Improving a minibinder against a DUF5655 protein

The target is a DUF5655 domain-containing protein from Actinomycetota, and the sequence used here may be just one domain of it.

Target sequence: MNQETWTIDDHLEGKPDTSVALYHEFVRLVEGCGAFTYAVSKSMITVKGTRRGFAGAKPDARGLRGYFDIQRTIGDDARITSVAPYTKRLYVHAFRISDLAELDEEFAGWLREAYEVGQGGHLGAFREGES

The binding site spans several beta strands and their neighbouring loops, and offers two tyrosines along with several lysines and arginines. A 90-residue minibinder meets it mainly through two helices.

Starting binder: KKFKITIWLPDEDEDEYDPAELIRIYKNFLKNFAESMGSKGEFETSEDKKKVTLYIEDDDYNLDEIKDDFKALAKERGFNFSRVTIEELD

A model of the two together, with the target as the first chain:
Amino acid sequence: MNQETWTIDDHLEGKPDTSVALYHEFVRLVEGCGAFTYAVSKSMITVKGTRRGFAGAKPDARGLRGYFDIQRTIGDDARITSVAPYTKRLYVHAFRISDLAELDEEFAGWLREAYEVGQGGHLGAFREGES
Amino acid sequence: KKFKITIWLPDEDEDEYDPAELIRIYKNFLKNFAESMGSKGEFETSEDKKKVTLYIEDDDYNLDEIKDDFKALAKERGFNFSRVTIEELD
Repeated sequence: MNQETWTIDDHLEGKPDTSVALYHEFVRLVEGCGAFTYAVSKSMITVKGTRRGFAGAKPDARGLRGYFDIQRTIGDDARITSVAPYTKRLYVHAFRISDLAELDEEFAGWLREAYEVGQGGHLGAFREGES
Repeated sequence: KKFKITIWLPDEDEDEYDPAELIRIYKNFLKNFAESMGSKGEFETSEDKKKVTLYIEDDDYNLDEIKDDFKALAKERGFNFSRVTIEELD
């Protein structure tokens, strides 16, 4: 069926201007990390590096929710709604934000850590032997 | 609408993975998937610890969309599940 393809514009359509602005600022922070590509599904807009997806975002009526994968856990932070081990080396962090000020330098740092995962940085020393 | 997603653990390739740890990892993947849909789910682990099942209730998705989104998330997150079933329940 030709309606099974989802685009970024499909996610943005009908969302509050504030949620759209949060999405665009999230993308701007990811662009600051380096080159990346998109994988878009109904449930999530995923950004991916050369080795894997490392973060995702979905605008909704309340703001922006999403996730990122980093090699450590983040302590208490109101923007982080859950943290869980995802592989032996990675922890998925779910987030929810409603204000542009929440996309600050600390958040940008988290996305830079996730970008390194997307480029395969978590596999560096381990990769020397293929799995 | 209600959906049942089941992921089976591999039978023989456990030398690098503790089955209990793999169950936790698979549960976390399924939890993240449910969150991406905006849904919560209810987990069931088989008595023999050979599979993990997630039950989701959602009115915005049809079965084909869930299958497509599941495959996309698994691919982008680097998972190669040996056996997965996704079913719509009445």

Every structure and binding outcome here is a prediction, with no experiment behind it. Each mutant is built on and compared with the parent sequence, meaning the best design so far. Mutations are always in the binder.

1. N32F changes a residue in the first helix that only grazes the target's Tyr67, Tyr86 and Val92. With this mutation, the design is likely a better binder than the parent sequence. Phe32 packs against Tyr67 and Val92, probably because a large nonpolar ring fills this hydrophobic patch better than a small amide. N32F is carried forward.

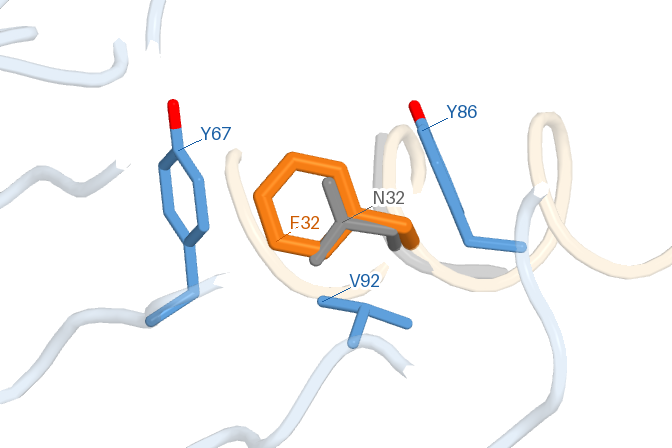
N32F beside the target's Tyr67, Tyr86 and Val92, with the old side chain in gray, the new one in orange and target residues in blue. The close-ups each come from a single predicted structure, whose polar contacts are dashed; the text counts only contacts that most of the models share.

2. E35H replaces a first-helix glutamate whose backbone hydrogen-bonds to the target's Arg65. Predicted binding is diminished. His35 keeps that bond and rests against Arg65, but the pose shifts and the binder's Ile25 loses touch with the target's Thr87. The shift, or the loss of a negative charge near the arginine, may outweigh the added packing.

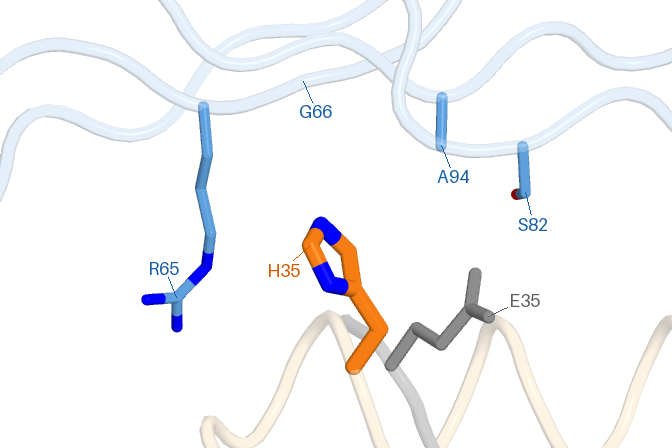
E35H with the target's Arg65, Gly66, Ser82 and Ala94.

3. E35P and D68Q together alter the same Arg65-bonded glutamate and a second-helix aspartate with no steady target contact. Given both, the binder will likely bind the target worse. No reliable pose emerges. Proline tends to disrupt helices and is a plausible cause, but neither mutation is tested alone.

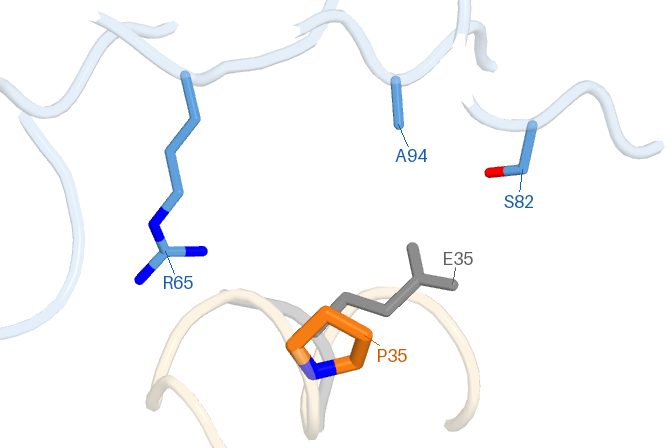
E35P with the target's Arg65, Ser82 and Ala94.

4. S36P changes the next residue of the first helix, whose backbone also bonds to the target's Arg65. The predicted interaction suffers badly, and the mutant cannot be placed with confidence. Proline lacks an amide hydrogen and restricts the backbone, so it may distort the stretch that meets Arg65.

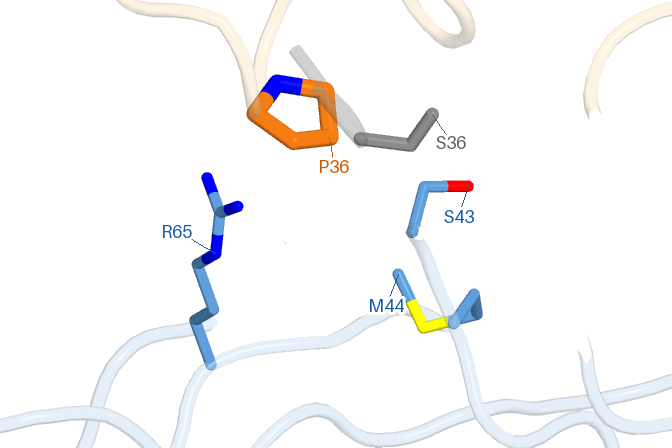
S36P laid onto the parent's pose, with the target's Ser43, Met44 and Arg65.

5. Y61F removes the hydroxyl from a loop tyrosine that lies against the target's Lys42. The modelled interaction keeps about the strength of the parent's. Phe61 packs against Lys42 and Ser43, and the binder's Asp60 gains a salt bridge to Lys42. The hydroxyl appears dispensable, but with no overall gain the parent retains Tyr61.

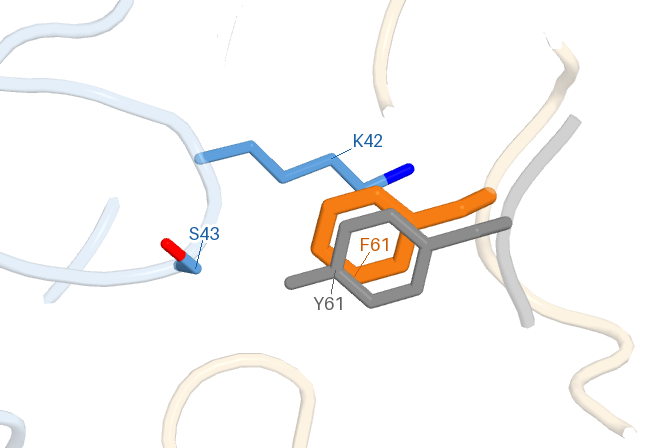
Y61F with the target's Lys42 and Ser43.

6. I25M and S82D change a first-helix isoleucine that packs against the target's Tyr86 and Thr87, and a binder loop serine with no steady target contact. Together they are estimated to leave binding about the same. Met25 touches only Thr87, and Asp82 makes no lasting contact either. One medium-sized hydrophobic side chain may simply stand in for another, though the two effects cannot be separated. Neither mutation is kept.

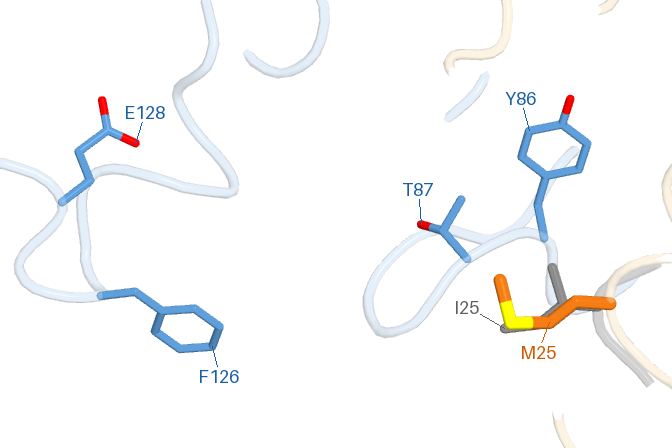
I25M with the target's Tyr86, Thr87, Phe126 and Glu128.

7. R77W replaces a well-connected arginine in the second helix. It packs against the target's Tyr67 and Tyr86, hydrogen-bonds to Tyr86 and forms a salt bridge with the target's Asp69. Its backbone bonds to the target's Arg52, whose like charge lies close by. The mutant is likely a far poorer binder than the parent sequence. It has no dependable pose, perhaps because a broad, rigid indole cannot fit where a flexible arginine does.

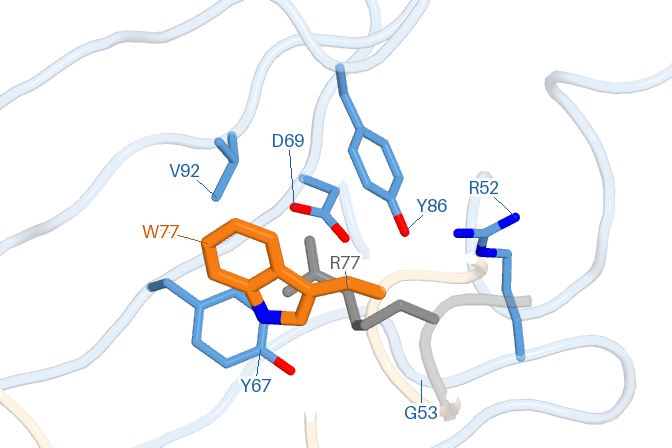
R77W with the target's Arg52, Gly53, Tyr67, Asp69, Tyr86 and Val92.

8. R77S shortens that same arginine, which reaches the target's Tyr67, Tyr86 and Asp69. Predicted binding is roughly preserved. Ser77 keeps the backbone bond to Arg52 and some packing on Tyr86, in a shifted pose. Losing the salt bridge may be offset by relief of the repulsion from Arg52. Arg77 stays in the parent.

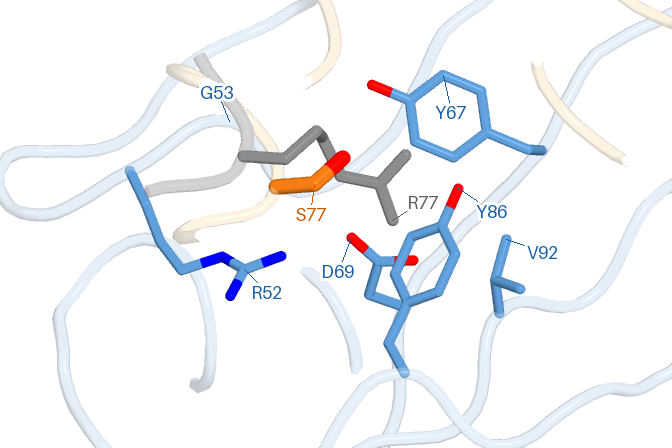
R77S with the target's Arg52, Gly53, Tyr67, Asp69, Tyr86 and Val92.

9. I25W returns to the isoleucine lying against the target's Tyr86 and Thr87. Given this mutation, the binder will likely bind the target far better. Trp25 spreads across Pro85, Tyr86, Thr87 and Lys88. The large, flat ring probably covers more of this stretch than isoleucine or methionine can. I25W joins N32F in the parent sequence.

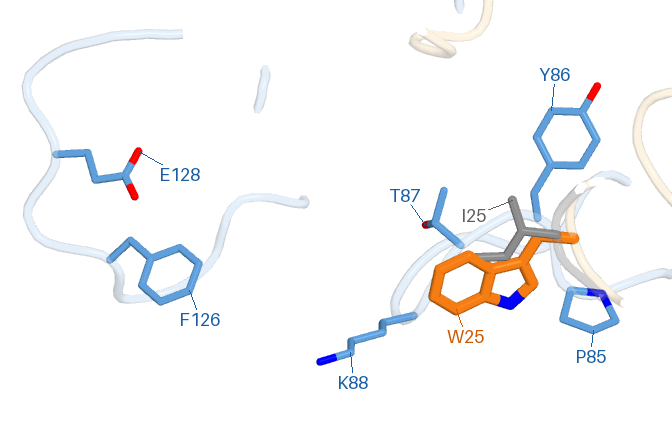
I25W with the target's Pro85, Tyr86, Thr87, Lys88, Phe126 and Glu128.

10. D69M and G78F are made together. The binder's Asp69, in the second helix, hydrogen-bonds to the side chains of the target's Ser41 and Ser43 and the backbone of Lys42 and Ser43. Its loop residue Gly78 only brushes the target's Arg52. The predicted interaction suffers greatly, and no trustworthy pose is found. Methionine cannot reproduce the aspartate's hydrogen bonds, though the bulky Phe78 could also contribute.

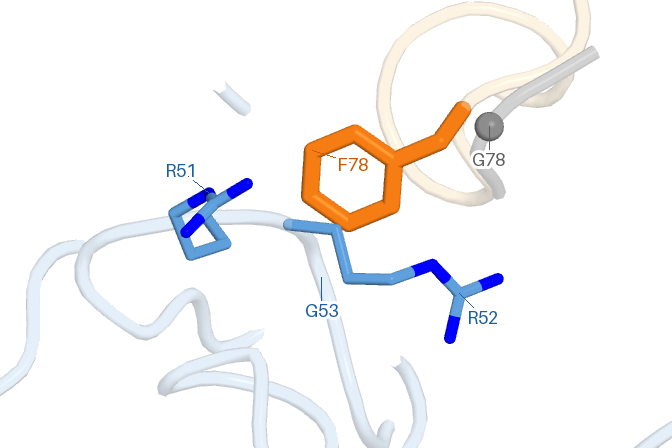
G78F laid onto the parent's pose, with the target's Arg51, Arg52 and Gly53.

11. R77D reverses the charge of the arginine that pairs with the target's Asp69. The modelled interaction loses a great deal of strength against the parent's. Asp77 still bonds to Arg52 and Tyr86, but it no longer packs against Tyr67, and it sets a negative charge beside the target's Asp69. Since neutral serine was tolerated in the earlier parent, repulsion is a likelier cause than the missing salt bridge alone.

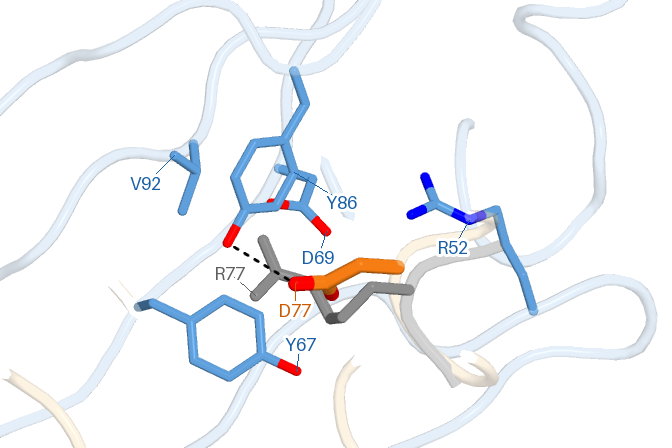
R77D with the target's Arg52, Tyr67, Asp69, Tyr86 and Val92.

12. Y61D replaces the loop tyrosine, which in this parent packs against the target's Lys42 and hydrogen-bonds to the backbone of Ser43. The mutation is estimated to diminish binding sharply. The mutant has no reliable pose. An acid might seem a natural partner for lysine, but it probably cannot replace a ring lying along the lysine's hydrocarbon chain.

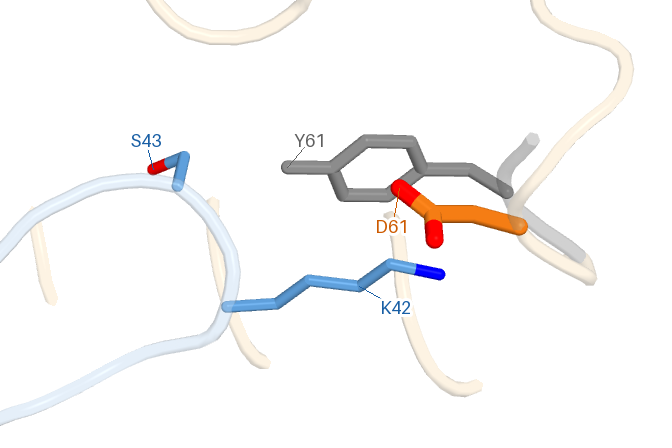
Y61D laid onto the parent's pose, with the target's Lys42 and Ser43.

13. Y61L puts an aliphatic side chain in place of the same ring beside the target's Lys42 and Ser43. The result is likely a much poorer binder than the parent sequence. Again the pose is uncertain. Because phenylalanine was tolerated, the position seems to need a flat aromatic shape as well as hydrophobicity.

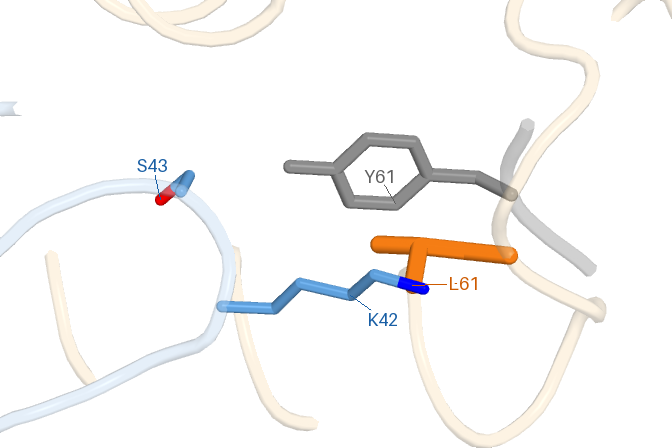
Y61L with the target's Lys42 and Ser43.

14. E76N and G78E change the residues on either side of the binder's Arg77. Glu76, in the second helix, packs against the target's Ala39, Thr46 and Lys48, forms a salt bridge with Lys48 and shares a backbone hydrogen bond with Gly53. Gly78 hardly reaches the target's Arg52. Predicted binding is enhanced. Asn76 keeps only the Thr46 and Gly53 contacts, and Arg77 loses its backbone bond to Arg52. Glu78, however, packs against the target's Arg51 and Arg52 and forms a salt bridge with Arg51. The acid may be better placed by this arginine pair, although neither mutation can be credited alone. Both are carried forward.

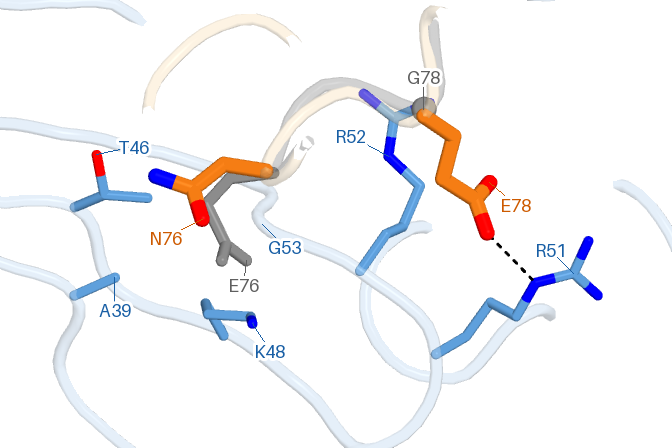
E76N and G78E with the target's Ala39, Thr46, Lys48, Arg51, Arg52 and Gly53.

15. Y61Q exchanges the tyrosine resting on the target's Lys42 for a flexible amide. Given this mutation, the binder will likely bind the target far worse. Gln61 still touches Lys42, but the binder's Glu65 no longer packs against that lysine. The ring may help to organise the contacts around Lys42, which fits the other mutants at this position.

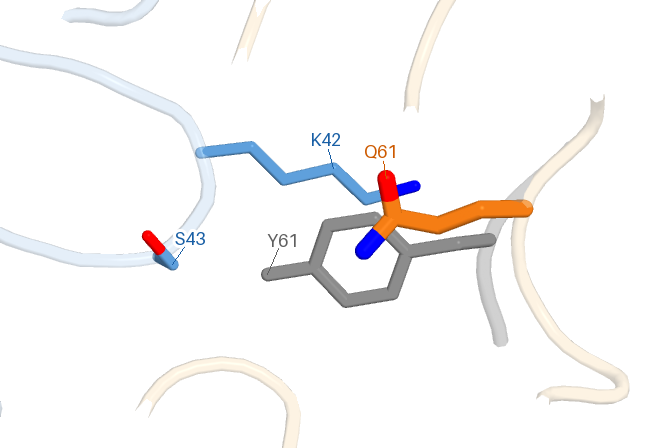
Y61Q with the target's Lys42 and Ser43.

16. S36V changes the serine whose backbone bonds to the target's Arg65. The predicted interaction suffers. Val36 keeps that bond and adds packing against the target's Ser43 and Met44, so the contacts do not explain the decline. Like proline, though less severely, beta-branched valine may sit poorly in the helix.

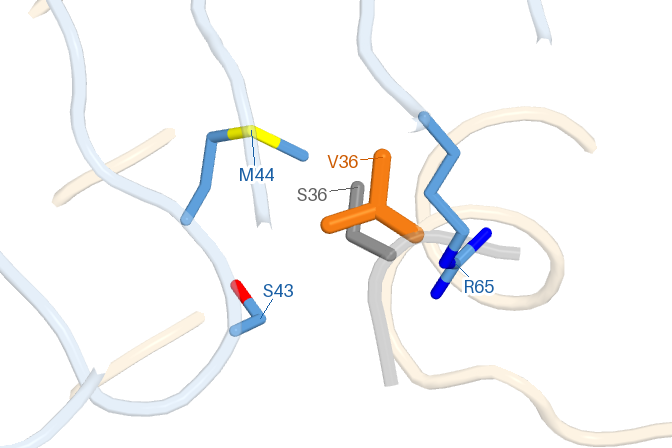
S36V with the target's Ser43, Met44 and Arg65.

17. D69L replaces the binder aspartate that hydrogen-bonds to the target's Ser41, Lys42 and Ser43. The modelled interaction loses much of the parent's strength, and no convincing pose remains. Leucine is close to aspartate in size but cannot accept hydrogen bonds, which points to the polar network as the important feature. It also suggests that D69M could have been enough to account for mutant 10.

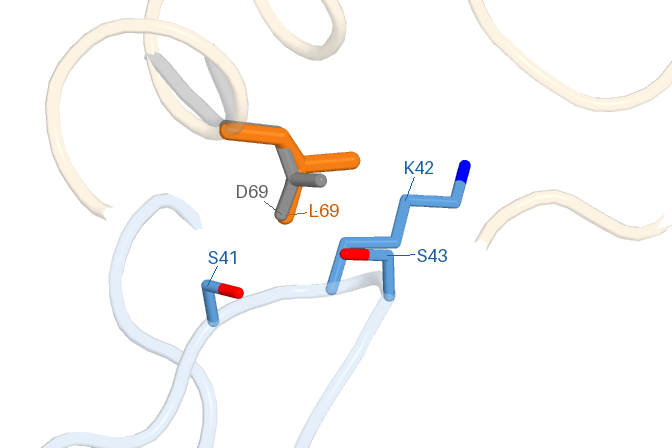
D69L laid onto the parent's pose, with the target's Ser41, Lys42 and Ser43.

The best design overall is mutant 14, which carries I25W, N32F, E76N and G78E. It is predicted to bind far better than the starting binder, and its interface is modelled with confidence.

Final binder: KKFKITIWLPDEDEDEYDPAELIRWYKNFLKFFAESMGSKGEFETSEDKKKVTLYIEDDDYNLDEIKDDFKALAKNREFNFSRVTIEELD

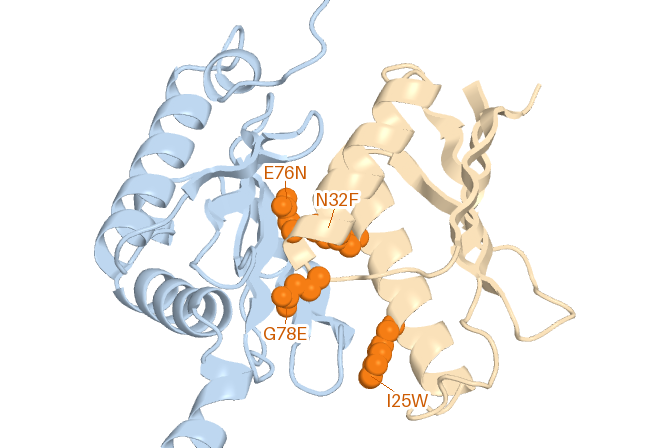
The final complex, with the target in pale blue, the binder in pale orange and the side chains that differ from the start as orange spheres.

The predictions favor large aromatic side chains on the binder's first helix: tryptophan at 25 over the target's Tyr86, Thr87 and Lys88, and phenylalanine at 32 against the target's Tyr67. Binder positions 35 and 36 bond to the target's Arg65 through their backbone and do best with the original glutamate and serine. Histidine at 35, valine at 36 and proline in this stretch are best avoided.

At the target's loop around Lys42, the predictions favor an aromatic ring at binder position 61, either tyrosine or phenylalanine, over aspartate, leucine or glutamine. They also favor keeping a hydrogen-bonding aspartate at binder position 69, where hydrophobic replacements fare badly.

Near the target's Arg51 and Arg52, the preferred pair is asparagine at binder position 76 with glutamate at 78. Between them, position 77 faces the target's Asp69 and two tyrosines. It is predicted to accept arginine or a small neutral serine, but neither bulky tryptophan nor negatively charged aspartate.